# Antibody substitutions at a basic surface of Q0ATU2

The antibody Fv covered a surface of its target, UniProt Q0ATU2, where helices, strands and loops mix lysines and arginines with aromatic and aliphatic side chains. All structures and effects came from comparing computer predictions, and none was measured.

Target sequence: MLDKKARIRTSREYRNVFEKGKRLSGRFLIIYYVENALDNNRFGFITNKKIGMAVIRNRIKRQLRAIVREYQGQVKNKHDIVLVARAGIGKSSFEGMEKDYIAIMKKAGLFARNANKID

Starting design: VH: QVQLVQSGAEVKKPGASVKVSCKASGYTFTSYDINWVRQATGQGLEWMGWMNPYSGNTGYAQKFQGRVTMTRNTSISTAYMELSSLRSEDTAVYYCARDLSYYETSYFDYWGQGTTVTVSS VL: QSVLTQPPSVSAAPGQKVTISCSGSSSNIGDNYVSWYQQLPGTAPKLLIYDNDERPSGIPDRFSGSKSGTSATLGITGLQTGDEADYYCGTWDSSLSAEYVFGGGTKLTVL

Backbone model:
């Protein structure tokens, strides 16, 4: 579970990322990201209400949070990062979402090169 | 400049169908959903459904399920709404409106000019 | 009957302030961002407020929005005759098949 300090919590914080940040699209996800003035990263998660019922959206959010938690130690600090679920994500597997996240984060240059797991 | 331009007014008899078009310009058509909203004379706004131009997926209001079909042709950046089994109470102005496909907040930032559909015998 | 309840009409003099309420439930206003739309006579609706309290470019700051619990409020100060319009709140509702809902609308008259 992500620490409270590692969460984007207000609509204004989300809007700053959308307005000021860069955007990259993957198969199941879109990320928006921008440098912040903190010493840490913050993550936000958005599922489109049009995907369907709340139970499906909550499952997707839980899966995305688990993925982000697994790799958060490899992410360069001082970034606000919002993951947006694309239409059709409900048909993806956990492994499919995970691969998509890794690919997007690499394209964005957000993984630290020398951050091996021994840190 | 973002623009949504709709097809012209229609007069139909009860039991017929109507298909309204909405041509988009000034933005990437497949990056935003198209919603359809109608308004009978002197009445409020009534949401009918959304259509994702990238995937073709739709979500219809329960009231219109079974009577409405929302489609698109991405090569000409055009969305369509077809309403079948028309009744006199379907007489309204029909609007297309754009929202952000991948954003949880839903707001319609640009609207078409509206298409008047009159259903009378 | 509208899921979101608005007063049918409000009025005030030029230069004055008016508020328009929008009452809903936890499954709509409580859980979701609220938007407001202005519809001038004979025209399509126009986005006035989004995400509870944000203004799109070109909307003057005399228009404001807020949300508390299951209610939202549109505030208009410095009323002008050009503000005569119908005003609608709108939001997503999760209690049904994930439908978007509008309030019944409020007719503003500037006297």
């Amino acid at each position: 579970m992500l620490d409270k300090k590692a969460r984007i919590r207000t609509s204004r914080e989300y809007r700053n990322v959308f307005e000021k940040g860069k955007r990259l699209s993957g198969r199941f996800l879109i990320i928006y990201y921008v440098e912040n003035a903190l010493d840490n990263n913050r993550f936000g998660f958005i599922t489109n209400k049009k995907i369907g019922m709340a139970v499906i959206r909550n499952r997707i959010k839980r899966q995305l949070r688990a993925i982000v938690r697994e790799y958060q130690g490899q992410v360069k600090n001082k970034h606000d990062i919002v993951l947006v679920a694309r239409a059709g994500i409900g048909k993806s597997s956990f492994e499919g979402m995970e691969k998509d996240y890794i690919a997007i984060m690499k394209k964005a240059g957000l993984f630290a090169r020398n951050a091996n797991k021994i840190d | 400049q973002v623009q949504l331009v709709q097809s012209g007014a229609e007069v139909k008899k009860p039991g017929a169908s109507v298909k309204v078009s909405c041509k988009a310009s000034g933005y990437t058509f497949t990056s935003y959903d198209i919603n359809w909203v109608r308004q009978a004379t002197g009445q409020g706004l009534e949401w009918m459904g959304w259509m994702n131009p990238y995937s073709g997926n739709t979500g219809y209001a329960q009231k219109f399920q079974g009577r409405v079909t929302m489609t698109r042709n991405t090569s000409i950046s055009t969305a369509y709404m077809e309403l079948s089994s028309l009744r006199s109470e379907d007489t309204a102005v029909y609007y297309c409106a754009r929202d952000l496909s991948y954003y949880e907040t839903s707001y319609f930032d640009y609207w078409g000019q509206g298409t008047t559909v009159t259903v009378s015998s | 009957q509208s899921v979101l309840t608005q007063p049918p009409s409000v009025s005030a003099a030029p230069g004055q302030k008016v508020t328009i309420s929008c009452s809903g439930s936890s499954s709509n206003i409580g859980d979701n961002y609220v938007s407001w739309y202005q519809q001038l006579p004979g025209t399509a609706p126009k986005l006035l407020i989004y995400d509870n309290d944000e203004r799109p470019s070109g909307i003057p700051d005399r228009f404001s929005g807020s949300k508390s619990g299951t209610s939202a409020t549109l505030g208009i100060t410095g009323l002008q005759t050009g503000d005569e319009a119908d005003y609608y709140c709108g939001t997503w509702d999760s209690s049904l098949s994930a439908e978007y809902v509008f309030g019944g609308g409020t007719k503003l008259t500037v006297l």

Numbering runs sequentially along each chain, without an antibody numbering scheme.

## The heavy-chain loops and light-chain CDR-L1 and CDR-L2

Mutant 1, heavy-chain Y32W + light-chain E54K, left predicted affinity as poor as the starting design's. It enlarged an aromatic ring in CDR-H1 and reversed a charge in CDR-L2, but neither design could be placed reliably on the target.

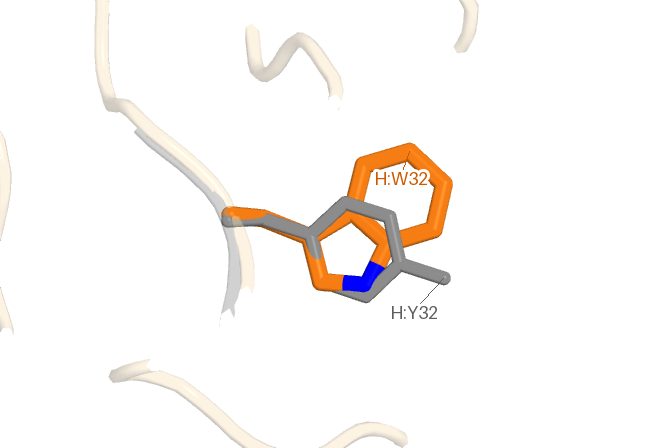
Heavy-chain Y32W, old binder overlaid on the new pose, with the old side chain gray, the new orange and no target residue (otherwise blue) near enough to draw. In every panel, a dashed line is a polar contact in that particular model; a bond that most other predictions lack is treated as absent in the text.

Mutant 2, heavy-chain S101A + light-chain E54K, also made no difference to predicted affinity. With a CDR-H3 hydroxyl removed, the binding position remained uncertain.

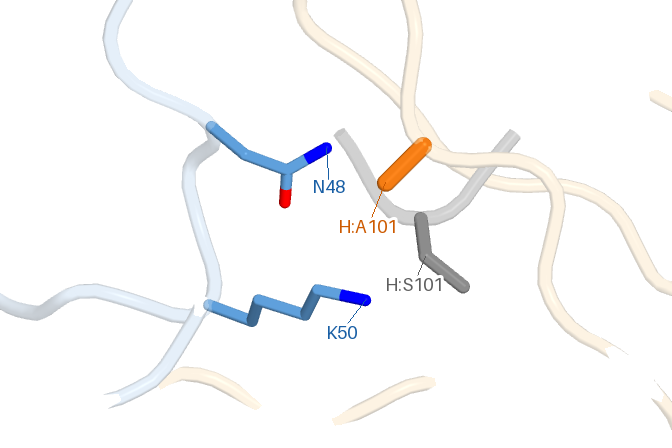
Heavy-chain S101A beside target N48 and K50.

With heavy-chain Y103W + light-chain E54K, mutant 3, predicted affinity stayed equally low. The bulkier CDR-H3 ring came with no dependable contacts to interpret.

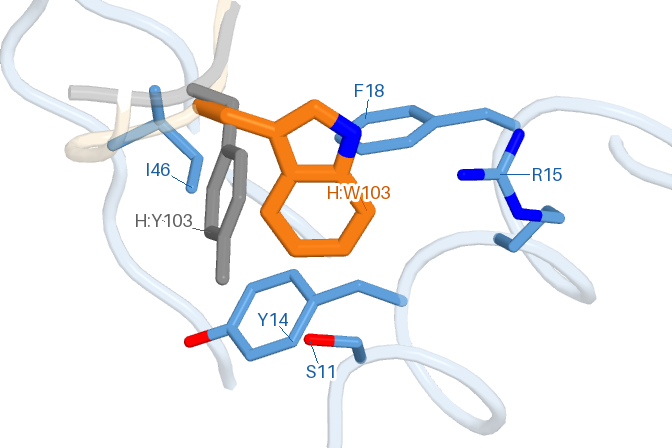
Heavy-chain Y103W near target S11, Y14, R15, F18 and I46, old binder overlaid on the new pose.

Mutant 4 carried light-chain N32S + E54K, and predicted affinity did not move. Shortening the polar CDR-L1 side chain left the pose unresolved, so the starting design remained the best design so far.

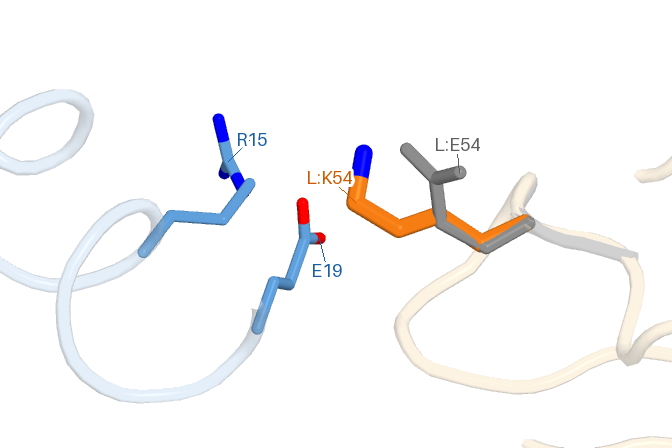
Light-chain E54K near target R15 and E19, old binder overlaid on the new pose.

In mutant 5, heavy-chain S31G + N57Y, predicted affinity rose sharply. A defined pose emerged, with the heavy-chain G31 backbone hydrogen-bonded to target R23 and S25, and heavy-chain Y57 lying against target F28, G88 and K91. Glycine may have let CDR-H1 approach the target strand, while tyrosine offered a broader packing surface, but neither was tested alone. Both were carried forward.

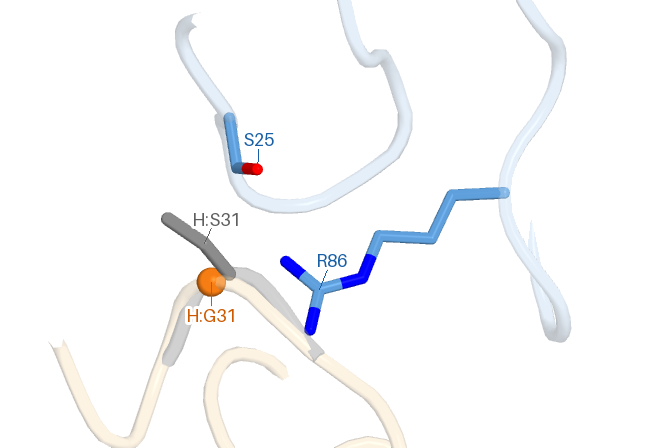
Heavy-chain S31G near target S25 and R86, old binder overlaid on the new pose.

## Around target K49, K50 and R86

Mutant 6 combined heavy-chain D33M + L100E with light-chain N32D, and predicted affinity fell steeply. Beforehand, heavy-chain D33 had formed salt bridges with target K50 and R86, heavy-chain L100 had grazed target R23 and Y32, and light-chain N32 had rested against target K49. Afterwards there was no reliable pose. Methionine cannot form those bridges, a plausible cause, although the other substitutions may have contributed. None was kept.

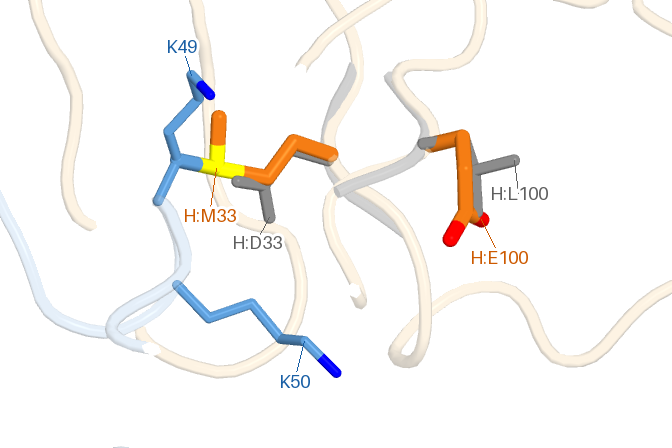
Heavy-chain D33M + L100E near target K49 and K50, old binder overlaid on the new pose.

Heavy-chain L100Y + E104Q with light-chain E54K, mutant 7, gave a slight rise in predicted affinity. Heavy-chain Y100 only brushed target R23 and Y32, as leucine had. Heavy-chain Q104 packed against target I46, whereas glutamate had only skimmed I46 and N48. Light-chain K54 sat near the like charge of target R15, where glutamate had made no lasting contact.

Elsewhere, heavy-chain Y102 gained packing against target R15 and E19, while hydrogen bonds from heavy-chain T58 and Y103 to target K91 and S11, respectively, disappeared. The added packing may have narrowly outweighed the costs. This became the best design so far.

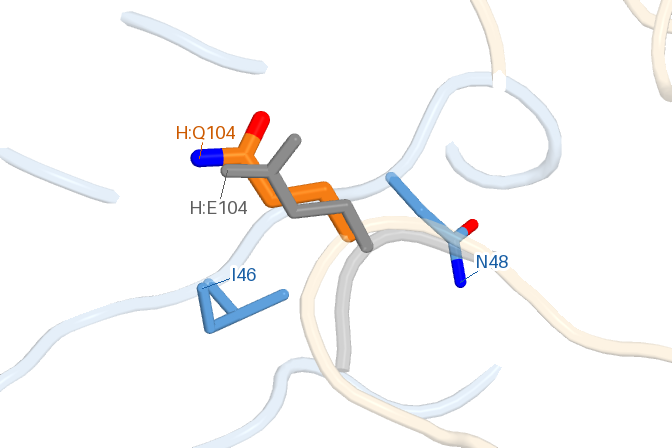
Heavy-chain E104Q beside target I46 and N48.

For mutant 8, heavy-chain Q104E + S106G, predicted affinity fell a long way. Position 104 traded packing on target I46 for a faint touch on N48, and position 106 lost its hydrogen bond to target K50. Heavy-chain Y102 also lost its hold on target R15 and E19. Glycine may have loosened CDR-H3 besides removing a hydroxyl, though its effect was not isolated. The pair was dropped.

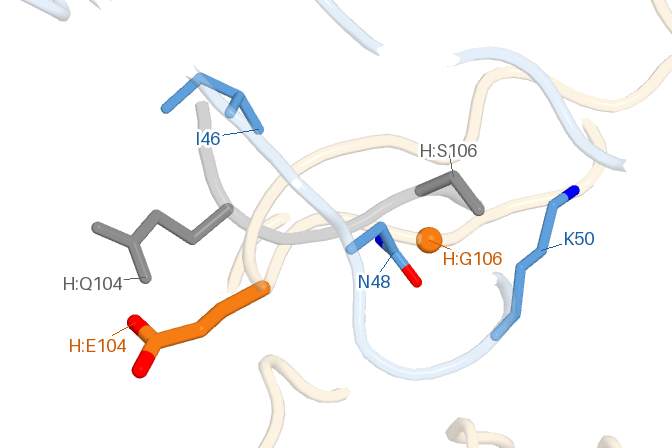
Heavy-chain Q104E + S106G with target I46, N48 and K50.

Mutant 9 was heavy-chain D33E alone, and it brought a large fall in predicted affinity. Glutamate kept the salt bridges to target K50 and R86 and added packing on A87, and further contacts formed elsewhere. However, heavy-chain S55 no longer packed against target R27, nor heavy-chain Y102 against target R15 and E19. With charge unchanged, the extra methylene probably shifted how the loops sat. Aspartate was retained.

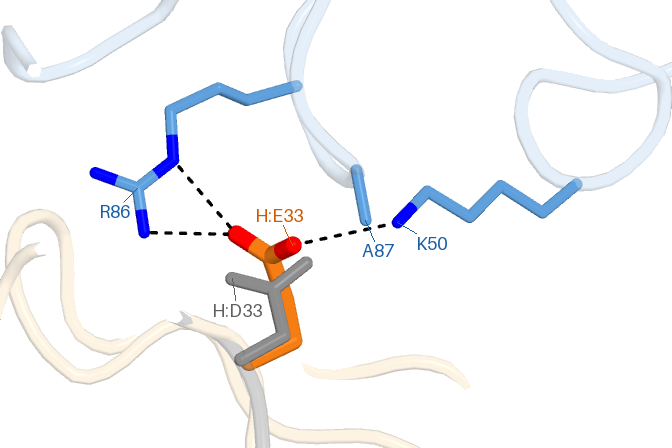
Heavy-chain D33E with target K50, R86 and A87.

## CDR-H3 against the target's strands

In mutant 10, heavy-chain Y57E + S101D with light-chain N32S, predicted affinity rose. Heavy-chain E57 gave up tyrosine's contact with target F28, still packed against G88 and K91, and added a salt bridge to K91. Heavy-chain D101 kept serine's backbone hydrogen bond to target Y32, and now also packed against target I30 and V84, hydrogen-bonded to N48 and paired with K50. Light-chain S32 largely withdrew from target K49.

Heavy-chain W50 gained packing on target G88 and heavy-chain T105 a backbone hydrogen bond to target N48, while heavy-chain D33 lost its bridge to target K50. Placing carboxylates beside lysines plausibly helped, though the individual shares were unknown. All three substitutions entered the best design so far.

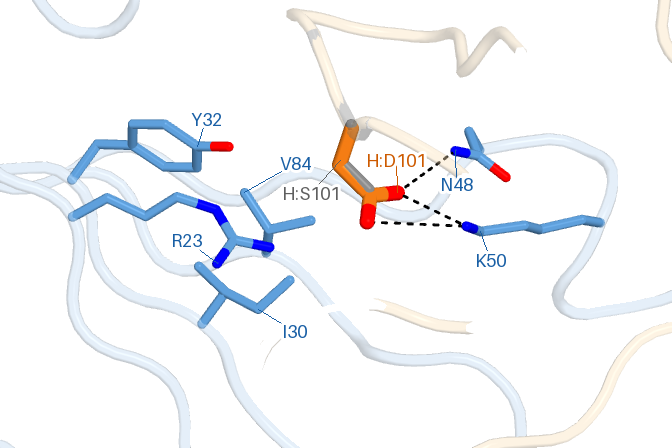
Heavy-chain S101D among target R23, I30, Y32, N48, K50 and V84.

Mutant 11, heavy-chain Q104E with light-chain D53N + L96P, held predicted affinity about level and was not kept. Heavy-chain E104 packed against target I46, which glutamine had only grazed in this background, so that packing did not require the amide. Light-chain position 53 had no stable target contact either way, and light-chain position 96 lost only a marginal touch on target M53.

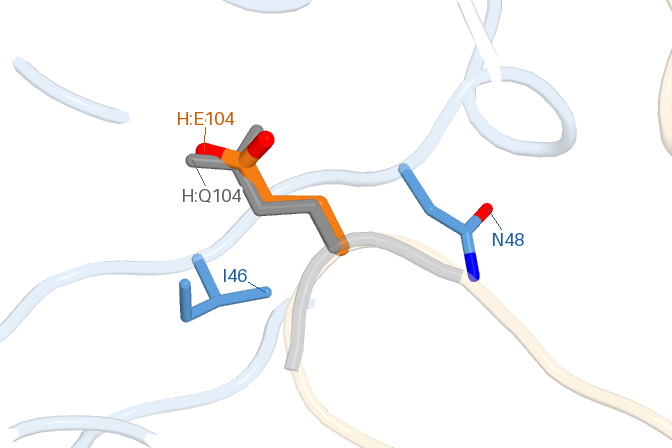
Heavy-chain Q104E beside target I46 and N48.

With heavy-chain D101S + Q104E and light-chain S32N, mutant 12, predicted affinity fell sharply. Heavy-chain S101 made only glancing contact with target I30, Y32, N48 and K50, and heavy-chain T105 lost its backbone bond to target N48. Heavy-chain position 104 stayed marginal. Light-chain N32 regained packing on target K49 and heavy-chain D33 its bridge to target K50, without making up the loss. Since Q104E had been tolerated in mutant 11, removing the aspartate seemed the likeliest cause, though unproven. The mutant was discarded.

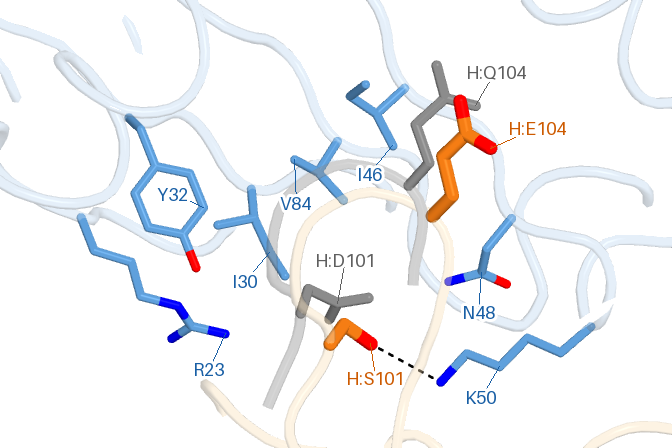
Heavy-chain D101S + Q104E with target residues including I30, Y32, I46, N48 and K50.

## Around target R23, R27 and R57

Mutant 13 joined heavy-chain Y32E to light-chain S94D + A98Q, and predicted affinity was essentially unchanged. Heavy-chain position 32 exchanged packing on target R23 for a salt bridge. Light-chain D94 stayed against target K49 and added bridges to K49 and R57, while light-chain Q98 extended alanine's packing on target K50 to K49 and G52. Other polar contacts formed, but heavy-chain G31 lost its bond to target R23 and heavy-chain D101 its packing on target V84. Gains and losses may have cancelled, and the substitutions were left behind.

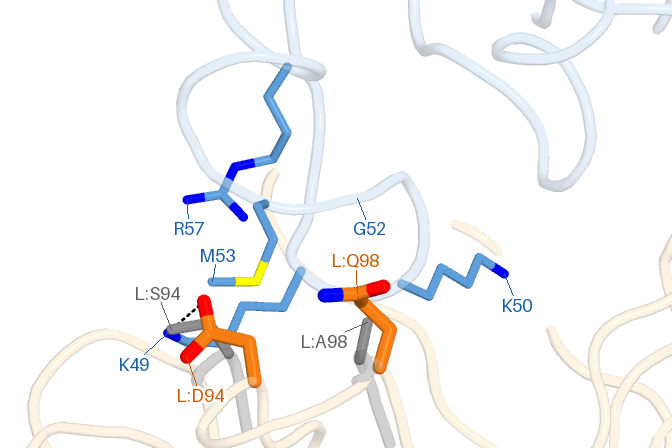
Light-chain S94D + A98Q with target K49, K50, G52, M53 and R57.

Heavy-chain S55A, mutant 14, left predicted affinity about the same and was not adopted. Alanine lay against target R27 as serine had, suggesting that the hydroxyl was dispensable. Nearby, heavy-chain E57 swapped packing on target G88 and K91 for packing and a salt bridge with R27.

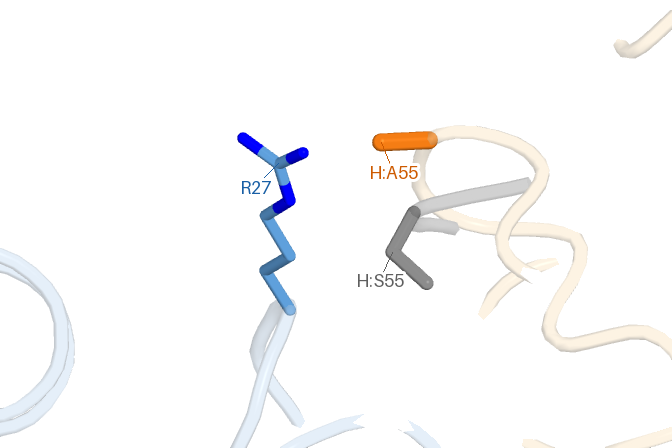
Heavy-chain S55A beside target R27.

For mutant 15, light-chain S94D alone, predicted affinity stayed roughly flat. Aspartate preserved serine's packing on target K49 and again bridged to K49 and R57. Heavy-chain N52 gained a hydrogen bond to target R86, but heavy-chain E57 lost its contacts with target K91 and heavy-chain D101 its packing on target I30. Those losses, or the cost of stripping water from charges, may have offset the new bridges. Serine stayed.

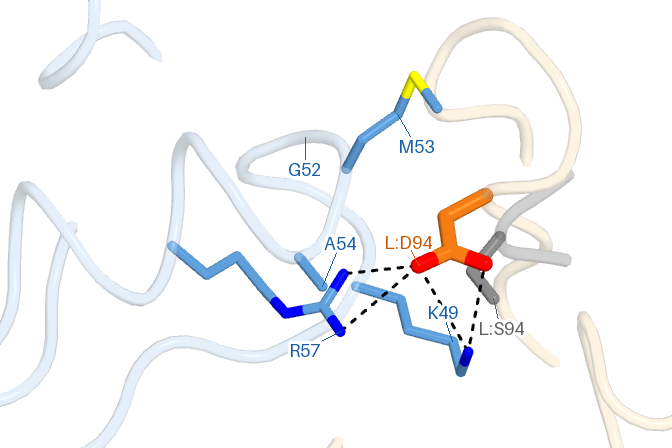
Light-chain S94D with target K49, G52, M53, A54 and R57.

## The whole interface

The best design overall was mutant 10, with predicted affinity far above the starting design's. It carried heavy-chain S31G + N57E + L100Y + S101D + E104Q and light-chain N32S + E54K.

Final design: VH: QVQLVQSGAEVKKPGASVKVSCKASGYTFTGYDINWVRQATGQGLEWMGWMNPYSGETGYAQKFQGRVTMTRNTSISTAYMELSSLRSEDTAVYYCARDYDYYQTSYFDYWGQGTTVTVSS VL: QSVLTQPPSVSAAPGQKVTISCSGSSSNIGDSYVSWYQQLPGTAPKLLIYDNDKRPSGIPDRFSGSKSGTSATLGITGLQTGDEADYYCGTWDSSLSAEYVFGGGTKLTVL

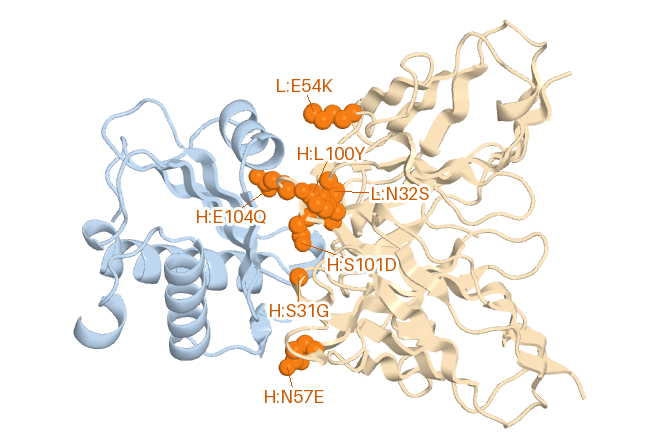
The final complex, with the target pale blue, the binder pale orange and side chains that differ from the start as orange spheres.

The predictions favored short, precisely placed acids at the centre: heavy-chain D33 against target R86, and heavy-chain D99 and D101 against target K50. Aromatic residues packed around them, with heavy-chain Y102 and Y103 on the target helix spanning S11 to E19, heavy-chain W50 and Y54 on target loops, and light-chain W92 on target K49 and K50. The favored designs also paired glycine at heavy-chain 31 with a residue at heavy-chain 57 able to reach target G88 and K91, either tyrosine or glutamate.

The predictions argued against lengthening heavy-chain D33, even with its charge preserved. Less directly, from combined substitutions, they argued against neutralizing heavy-chain D33 or D101, or removing the side chain of heavy-chain S106. Extra salt bridges from heavy-chain 32 or light-chain 94 brought no net predicted gain, so on this basic surface an acid's position and reach appeared to matter more than total negative charge.